# A nanobody against sporulation protein YabP

The target was sporulation protein YabP from Alicyclobacillaceae: MSDASVHHVQLENRQRAEITGVTSVESFDITEFTLTTSAGVLQVHGADLHMKHLDLESGHVIIEGLVTGMQYLPESKKKRGLTTRLKW

The starting nanobody, numbered sequentially along its chain, was: DVQLVESGGGLVQAGGSLRVSCAASGRTIRDYMIGWFRQAPGKEREFVAAIIPQLGRTYYADSVKGRFTISRDSAKNTVYLQMNSLKPEDTAVYYCAAMELDFTSPGYRPEDYDYWGQGTQVTVSS

Predicted structure:
């Protein structure tokens, strides 16, 4: 029961992304992960991406593969306030 | 290592319902994908349903979609299979199985699962 709300991203050689502060995994496939984090919605783009580690109790996710980009989505398109959508 | 024990099997009339349970110990189910498989006499073990407990994401074989529901209770470290609208062809030994989370594996193949329970018999009479 730790408080793991701090969001960090460590990217090693564009091949391994270790991400903390993750509150949910919205979607993932071999080219794209979409994660809800304490600092916003993060998309990770790449090739041959796989989830190497998933622990949502601690908020810890490791993605391996070839990372080509990372971006934080704007506060969604919508909605003012802190409404979060958890699904597609 | 996780240990899995199934329970709740029995004899039921066609059209009836039954819930089988898979109680896990040794490790928490959140570390795994948990699947149900079944084996009828003379047939190979076949995929029924699976769940990723951390995500609540579920998968079903076409033959059971709409009739069976897999769920979990993380506080009890247990996975359930609710089987409705049972048919005689659902008669089988039902096995609970676990594999480490590995999102490169398809999750429907028995050979990818490392831990298995002993099975519980479900018999559907006509």
């Amino acid at each position: 029961m730790s408080d793991a709300s701090v969001h960090h991203v460590q990217l090693e050689n564009r091949q391994r992304a270790e991400i903390t502060g993750v509150t949910s995994v919205e979607s993932f496939d071999i080219t794209e992960f979409t994660l809800t984090t304490s600092a916003g919605v993060l998309q990770v783009h790449g090739a041959d991406l796989h989830m190497k580690h998933l622990d949502l109790e601690s908020g810890h996710v490791i993605i391996e593969g070839l990372v080509t980009g990372m971006q934080y989505l704007p506060e969604s398109k919508k909605k003012r306030g802190l409404t979060t959508r958890l699904k597609w | 290592d996780v240990q899995l024990v199934e329970s709740g099997g029995g004899l039921v009339q066609a059209g009836g319902s039954l819930r089988v349970s898979c109680a896990a110990s040794g490790r928490t189910i959140r570390d795994y994908m948990i699947g149900w498989f079944r084996q009828a006499p003379g047939k190979e073990r076949e995929f029924v349903a699976a769940i990723i407990p951390q995500l609540g994401r579920t998968y079903y074989a076409d033959s059971v979609k709409g009739r069976f529901t897999i769920s979990r209770d993380s506080a009890k470290n247990t996975v359930y299979l609710q089987m409705n609208s049972l048919k005689p062809e659902d008669t089988a030994v039902y096995y609970c199985a676990a594999m480490e989370l590995d999102f490169t594996s398809p999750g429907y193949r028995p050979e990818d699962y490392d831990y298995w329970g002993q099975g519980t018999q479900v018999t559907v009479s006509s």

All structures and binding effects described here came from computation rather than measurement.

## Hydrophobic side chains in CDR2 and CDR3

The first round put isoleucine in place of both Leu55 and Phe103, likely making a poorer binder than the starting template. Neither design had a reliably modelled position on the target, so no contacts explained the difference.

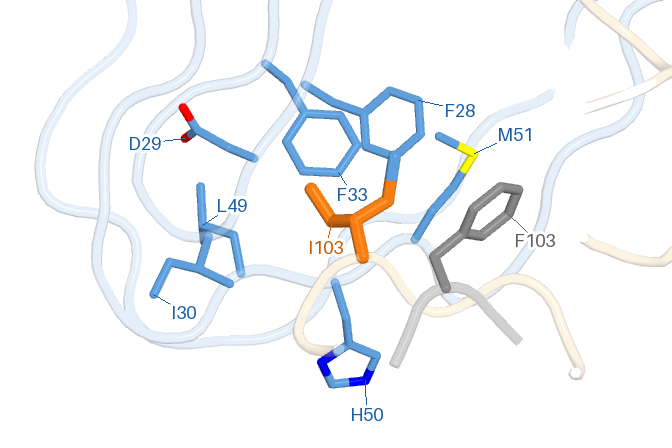
Isoleucine in place of Phe103 near target Phe28 and Met51, with the old side chain gray, the new one orange and target residues blue. Each close-up shows one of several predicted models, with close polar atoms joined by dashes; the discussion ignores those that don't recur across predictions.

With asparagine in place of Leu55, the complex was expected to be less stable. The binding geometry remained uncertain, though the result suggested that this CDR2 position preferred a hydrocarbon to a polar amide.

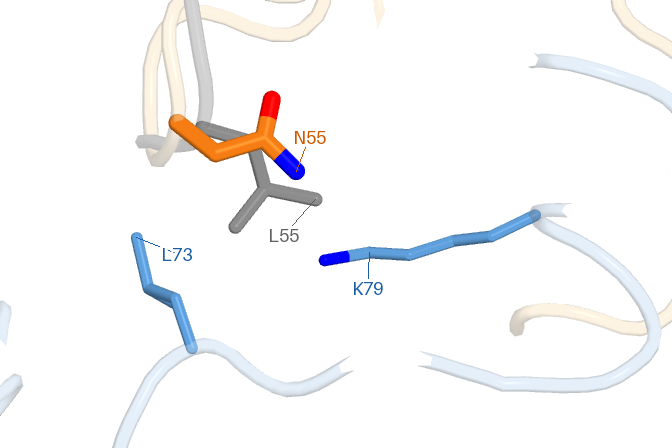
Asparagine in place of Leu55, with target Leu73 and Lys79 and the old binder overlaid on the new pose.

Binding was evaluated for isoleucine in place of Leu55 with tyrosine in place of Leu101, a pair predicted to neither help nor hurt. No dependable structure emerged to show why, and the template stayed unchanged.

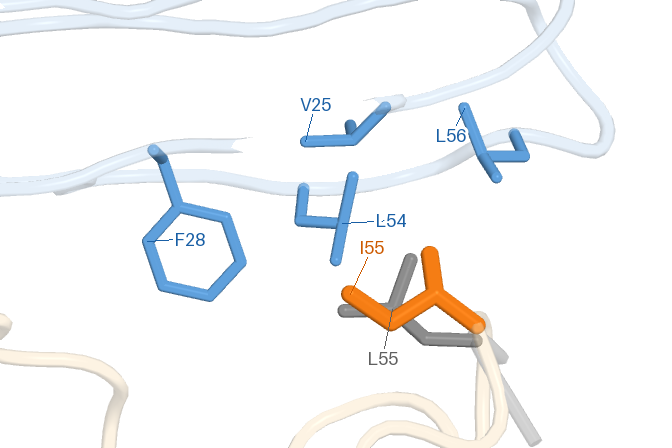
Isoleucine in place of Leu55, with target Val25, Phe28 and Leu54.

Asparagine in place of Leu101 likely made a better binder. The nanobody now had a well-defined position, with this CDR3 residue grazing the target strand from Met51 to Leu54. An amide may have suited that lightly buried site better than leucine, and Asn101 entered the template.

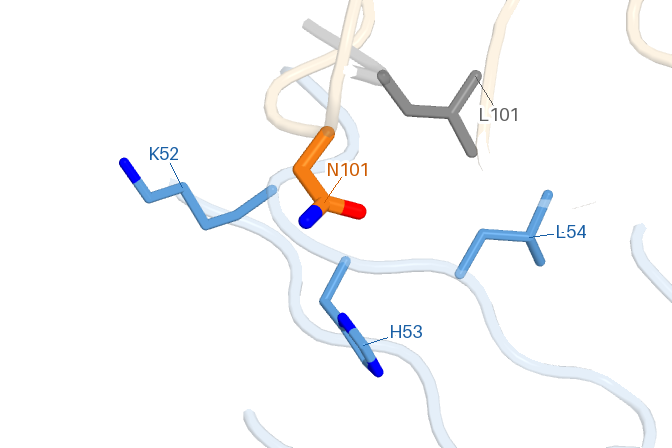
Asparagine in place of Leu101, with target Lys52, His53 and Leu54.

## Polar contacts across the loops

With histidine in place of Arg30 and valine in place of both Gln54 and Ser105, the modelled complex was far less stable. In the template, Arg30 of CDR1 formed salt bridges with target Asp55 and Glu57, Gln54 hydrogen-bonded to the backbone of target Leu54 and Leu56, and Ser105 rested against target Phe28. The variant could not be placed reliably, perhaps because histidine is mostly uncharged and valine's side chain cannot form hydrogen bonds.

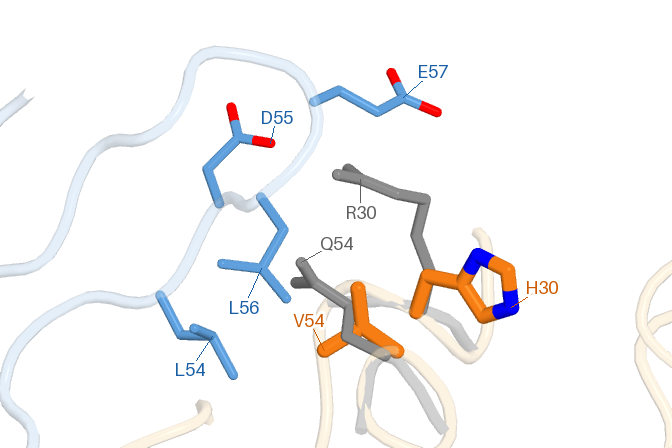
Valine in place of Gln54 and histidine in place of Arg30, overlaid on the earlier pose beside target Leu54 through Glu57.

The next round tested glutamate in place of Arg57, isoleucine in place of Thr58 and glycine in place of Ser105, which greatly hurt predicted binding. Binder Arg57 had hydrogen-bonded to the backbone of target Glu26, whereas Thr58 had no lasting contact. Charge reversal beside an acidic residue, or lost packing against target Phe28, might explain why the arrangement became uncertain.

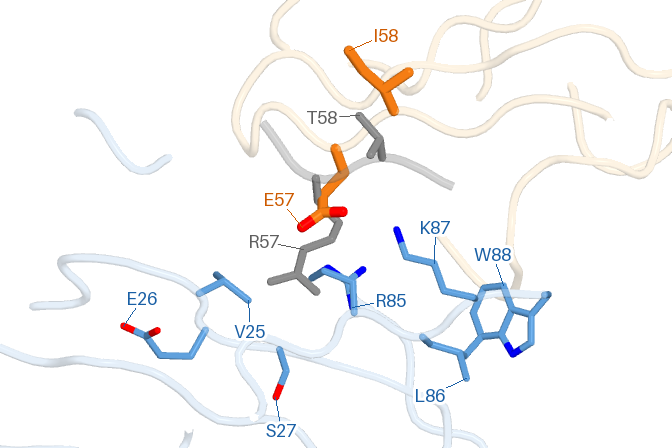
Glutamate in place of Arg57 and isoleucine in place of Thr58, with target Glu26, Ser27 and Trp88.

Valine in place of Arg57, phenylalanine in place of Thr58 and glutamate in place of Phe103 likely made a far poorer binder. Binder Phe103 had lain against target Met51 and Leu54, sharing a backbone hydrogen bond with the former. A carboxylate plausibly suited that nonpolar patch badly, but the variant lacked a trustworthy structure and no change was isolated.

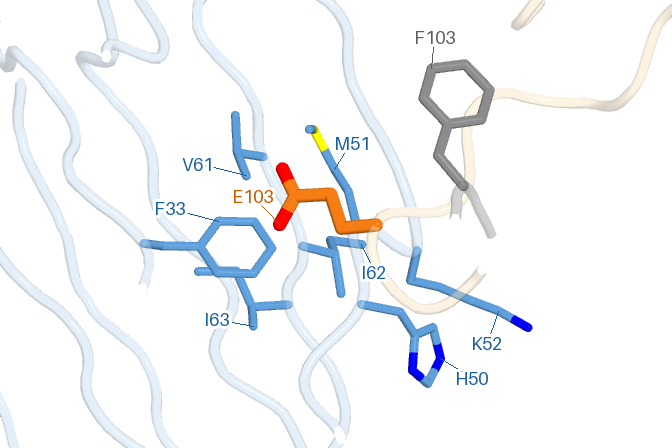
Glutamate in place of Phe103, overlaid on the earlier pose beside target His50, Met51 and Lys52.

## The tip of CDR2

Once the binder carried isoleucine in place of Gly56, a less stable complex was predicted. The glycine had made no persistent target contact, so contacts offered no explanation. Branching near the backbone may have strained the loop, and the variant's placement was unclear.

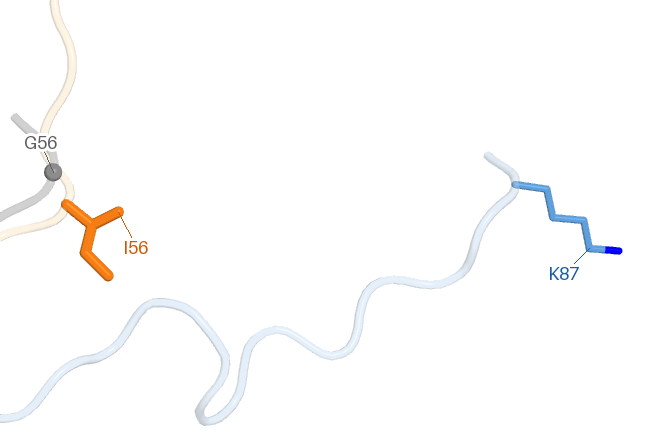
Isoleucine in place of Gly56, with target Lys87.

Valine in place of Leu55 was evaluated next and hurt computed binding. The template's leucine had nestled against target Val25 and Leu54, while the variant found no convincing fit. Valine, one carbon shorter, may have failed to reach that hydrophobic surface.

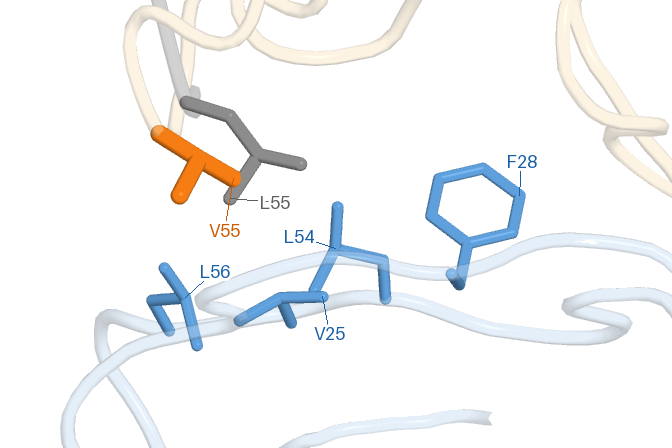
Valine in place of Leu55, with target Val25, Phe28 and Leu54.

## Along the target strand from His50 to Asp55

Lysine in place of Arg30 with leucine in place of Asp102 likely gave a poorer binder than the template. Lys30 only brushed target Glu57, forfeiting arginine's salt bridges. Leu102 leaned on target Leu54, whereas the aspartate had formed a salt bridge with target Lys52 and a backbone hydrogen bond with target Met51. Either change could have been responsible.

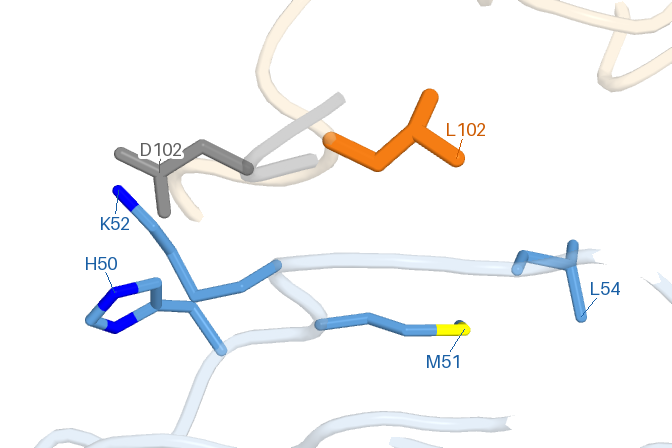
Leucine in place of Asp102, with target Met51, Lys52 and Leu54.

Given aspartate in place of Gly56 and threonine in place of Phe103, the complex was expected to be far less stable. No clear binding mode survived. Threonine was probably too small to cover target Met51 and Leu54 as the ring had, although the aspartate may also have contributed.

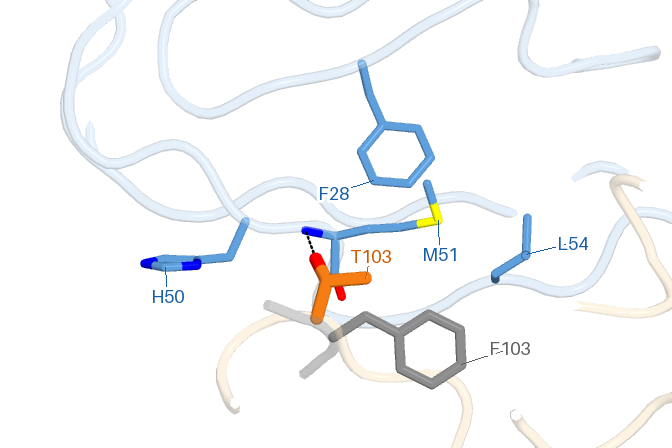
Threonine in place of Phe103, with target Phe28, Met51 and Leu54.

Binding was computed for tyrosine in place of Gln54 with lysine in place of Arg57, and it suffered greatly. Both original residues had hydrogen-bonded to the target backbone. Their replacements can also donate hydrogen bonds, but differences in reach and shape may have left the variant without a settled orientation.

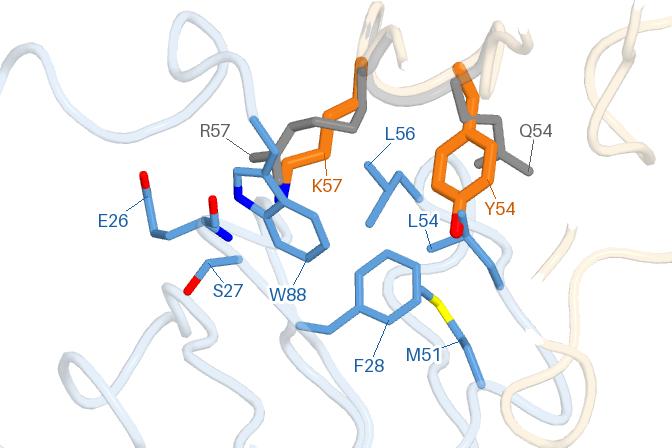
Tyrosine in place of Gln54 and lysine in place of Arg57, overlaid on the earlier pose beside target Glu26, Leu54 and Leu56.

Lysine in place of Asp102 with proline in place of Gly107 likely made a far better binder. Lys102 lay against target His50, giving up the aspartate's bonds to target Met51 and Lys52, while position 107 had no sustained contact before or after. These contacts hardly explained so large a gain. Proline may have stiffened CDR3, but neither change was tested alone, and both joined the template.

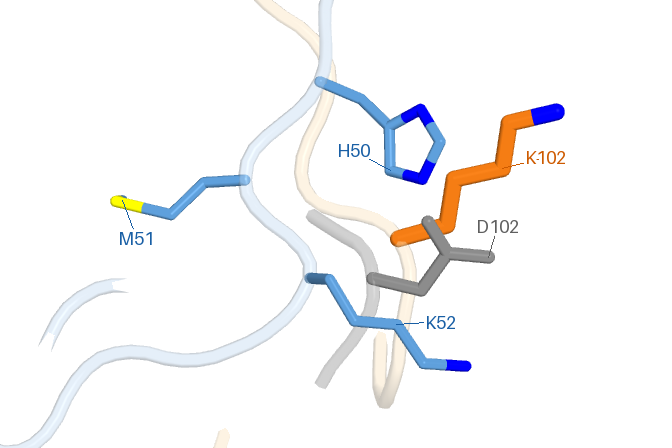
Lysine in place of Asp102, with target His50, Met51 and Lys52.

## The aromatic position of CDR3 and its surroundings

With tyrosine in place of Phe103, the predicted complex was less stable. Tyrosine kept the contacts with target Phe28 and Met51, including the backbone hydrogen bond, and also reached target Leu54. No lost contact accounted for the decline, though the hydroxyl may have been costly to bury in this template.

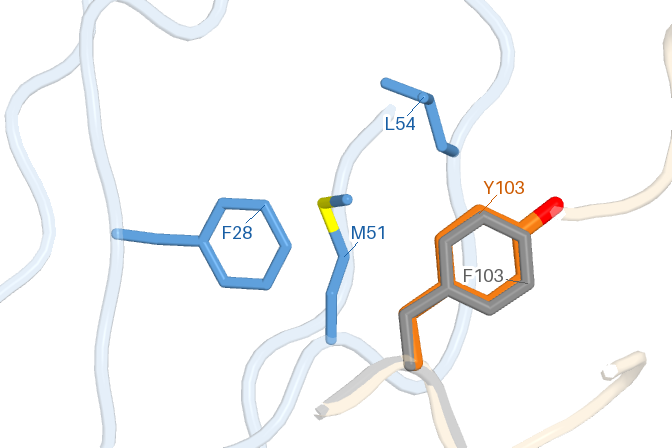
Tyrosine in place of Phe103, with target Phe28, Met51 and Leu54.

Another round examined threonine in place of Arg30 with arginine in place of Asn101, which severely hurt modelled binding and left the geometry unresolved. Threonine could not reproduce the salt bridges to target Asp55 and Glu57. Arginine may also have been repelled by target Lys52, which the asparagine had only skimmed.

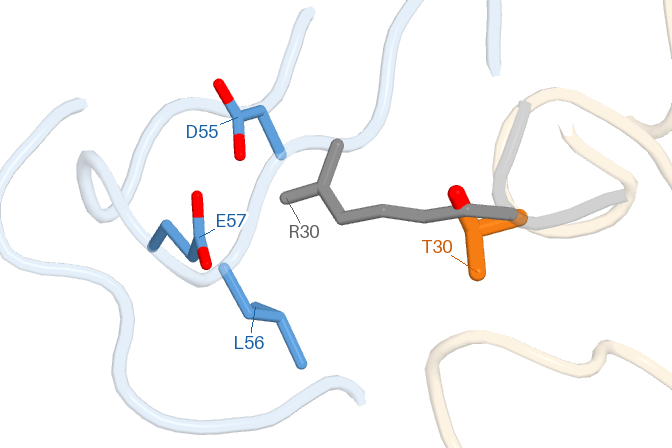
Threonine in place of Arg30, overlaid on the earlier pose beside target Asp55, Leu56 and Glu57.

Methionine in place of Gly56, tyrosine in place of Phe103 and arginine in place of Pro106 likely made a better binder. Met56, like the glycine, had no stable target partner. Tyr103 retained the backbone bond to target Met51 and pressed against target Met51, His53 and Leu54, leaving Phe28. Arg106 met target Ile30, where proline had made no consistent contact.

Elsewhere, binder Asn101 settled against target Lys52, while binder Ser105 gained contact with target Asp29 and moved its hydrogen bond from the backbone of target Phe28 to that of Ile30. Since tyrosine alone had been unfavorable, a rearranged CDR3 may have accommodated it here. All three changes were kept.

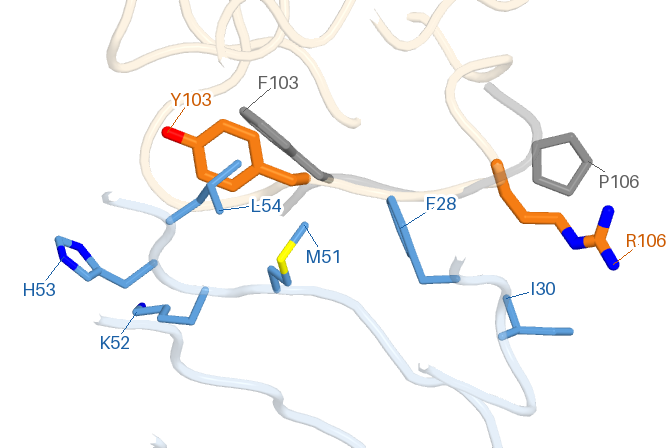
Tyrosine in place of Phe103 and arginine in place of Pro106, with target Ile30, Met51, His53 and Leu54.

## The whole interface

The best design carried Met56, Asn101, Lys102, Tyr103, Arg106 and Pro107, had a confidently modelled interface, and was predicted to bind far better than the starting nanobody: DVQLVESGGGLVQAGGSLRVSCAASGRTIRDYMIGWFRQAPGKEREFVAAIIPQLMRTYYADSVKGRFTISRDSAKNTVYLQMNSLKPEDTAVYYCAAMENKYTSRPYRPEDYDYWGQGTQVTVSS

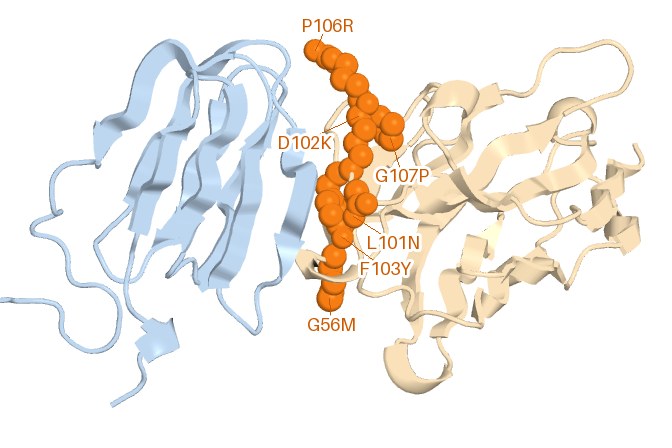
The final complex, with the target pale blue, the binder pale orange and side chains that differ from the start as orange spheres.

The predictions favored a binder that covered a hydrophobic patch and made polar contacts around it. Binder Ile52 met target Phe28, Leu55 met target Val25 and Leu54, and an aromatic ring at 103 covered target Met51 and Leu54. Phenylalanine was preferred there in direct comparison, with tyrosine succeeding only alongside Met56 and Arg106. Around the patch, arginine at 30 paired with target Asp55, while glutamine at 54 and serine at 105 hydrogen-bonded to the target backbone. CDR3 fared best with a small neutral amide at 101 and with Lys102 and Pro107 together.

The predictions argued against shorter or polar side chains at binder position 55 and against isoleucine at 56. They also disfavored removing the ring at 103 or replacing Arg30, Gln54, Arg57 or Ser105, although that evidence came only from combined changes.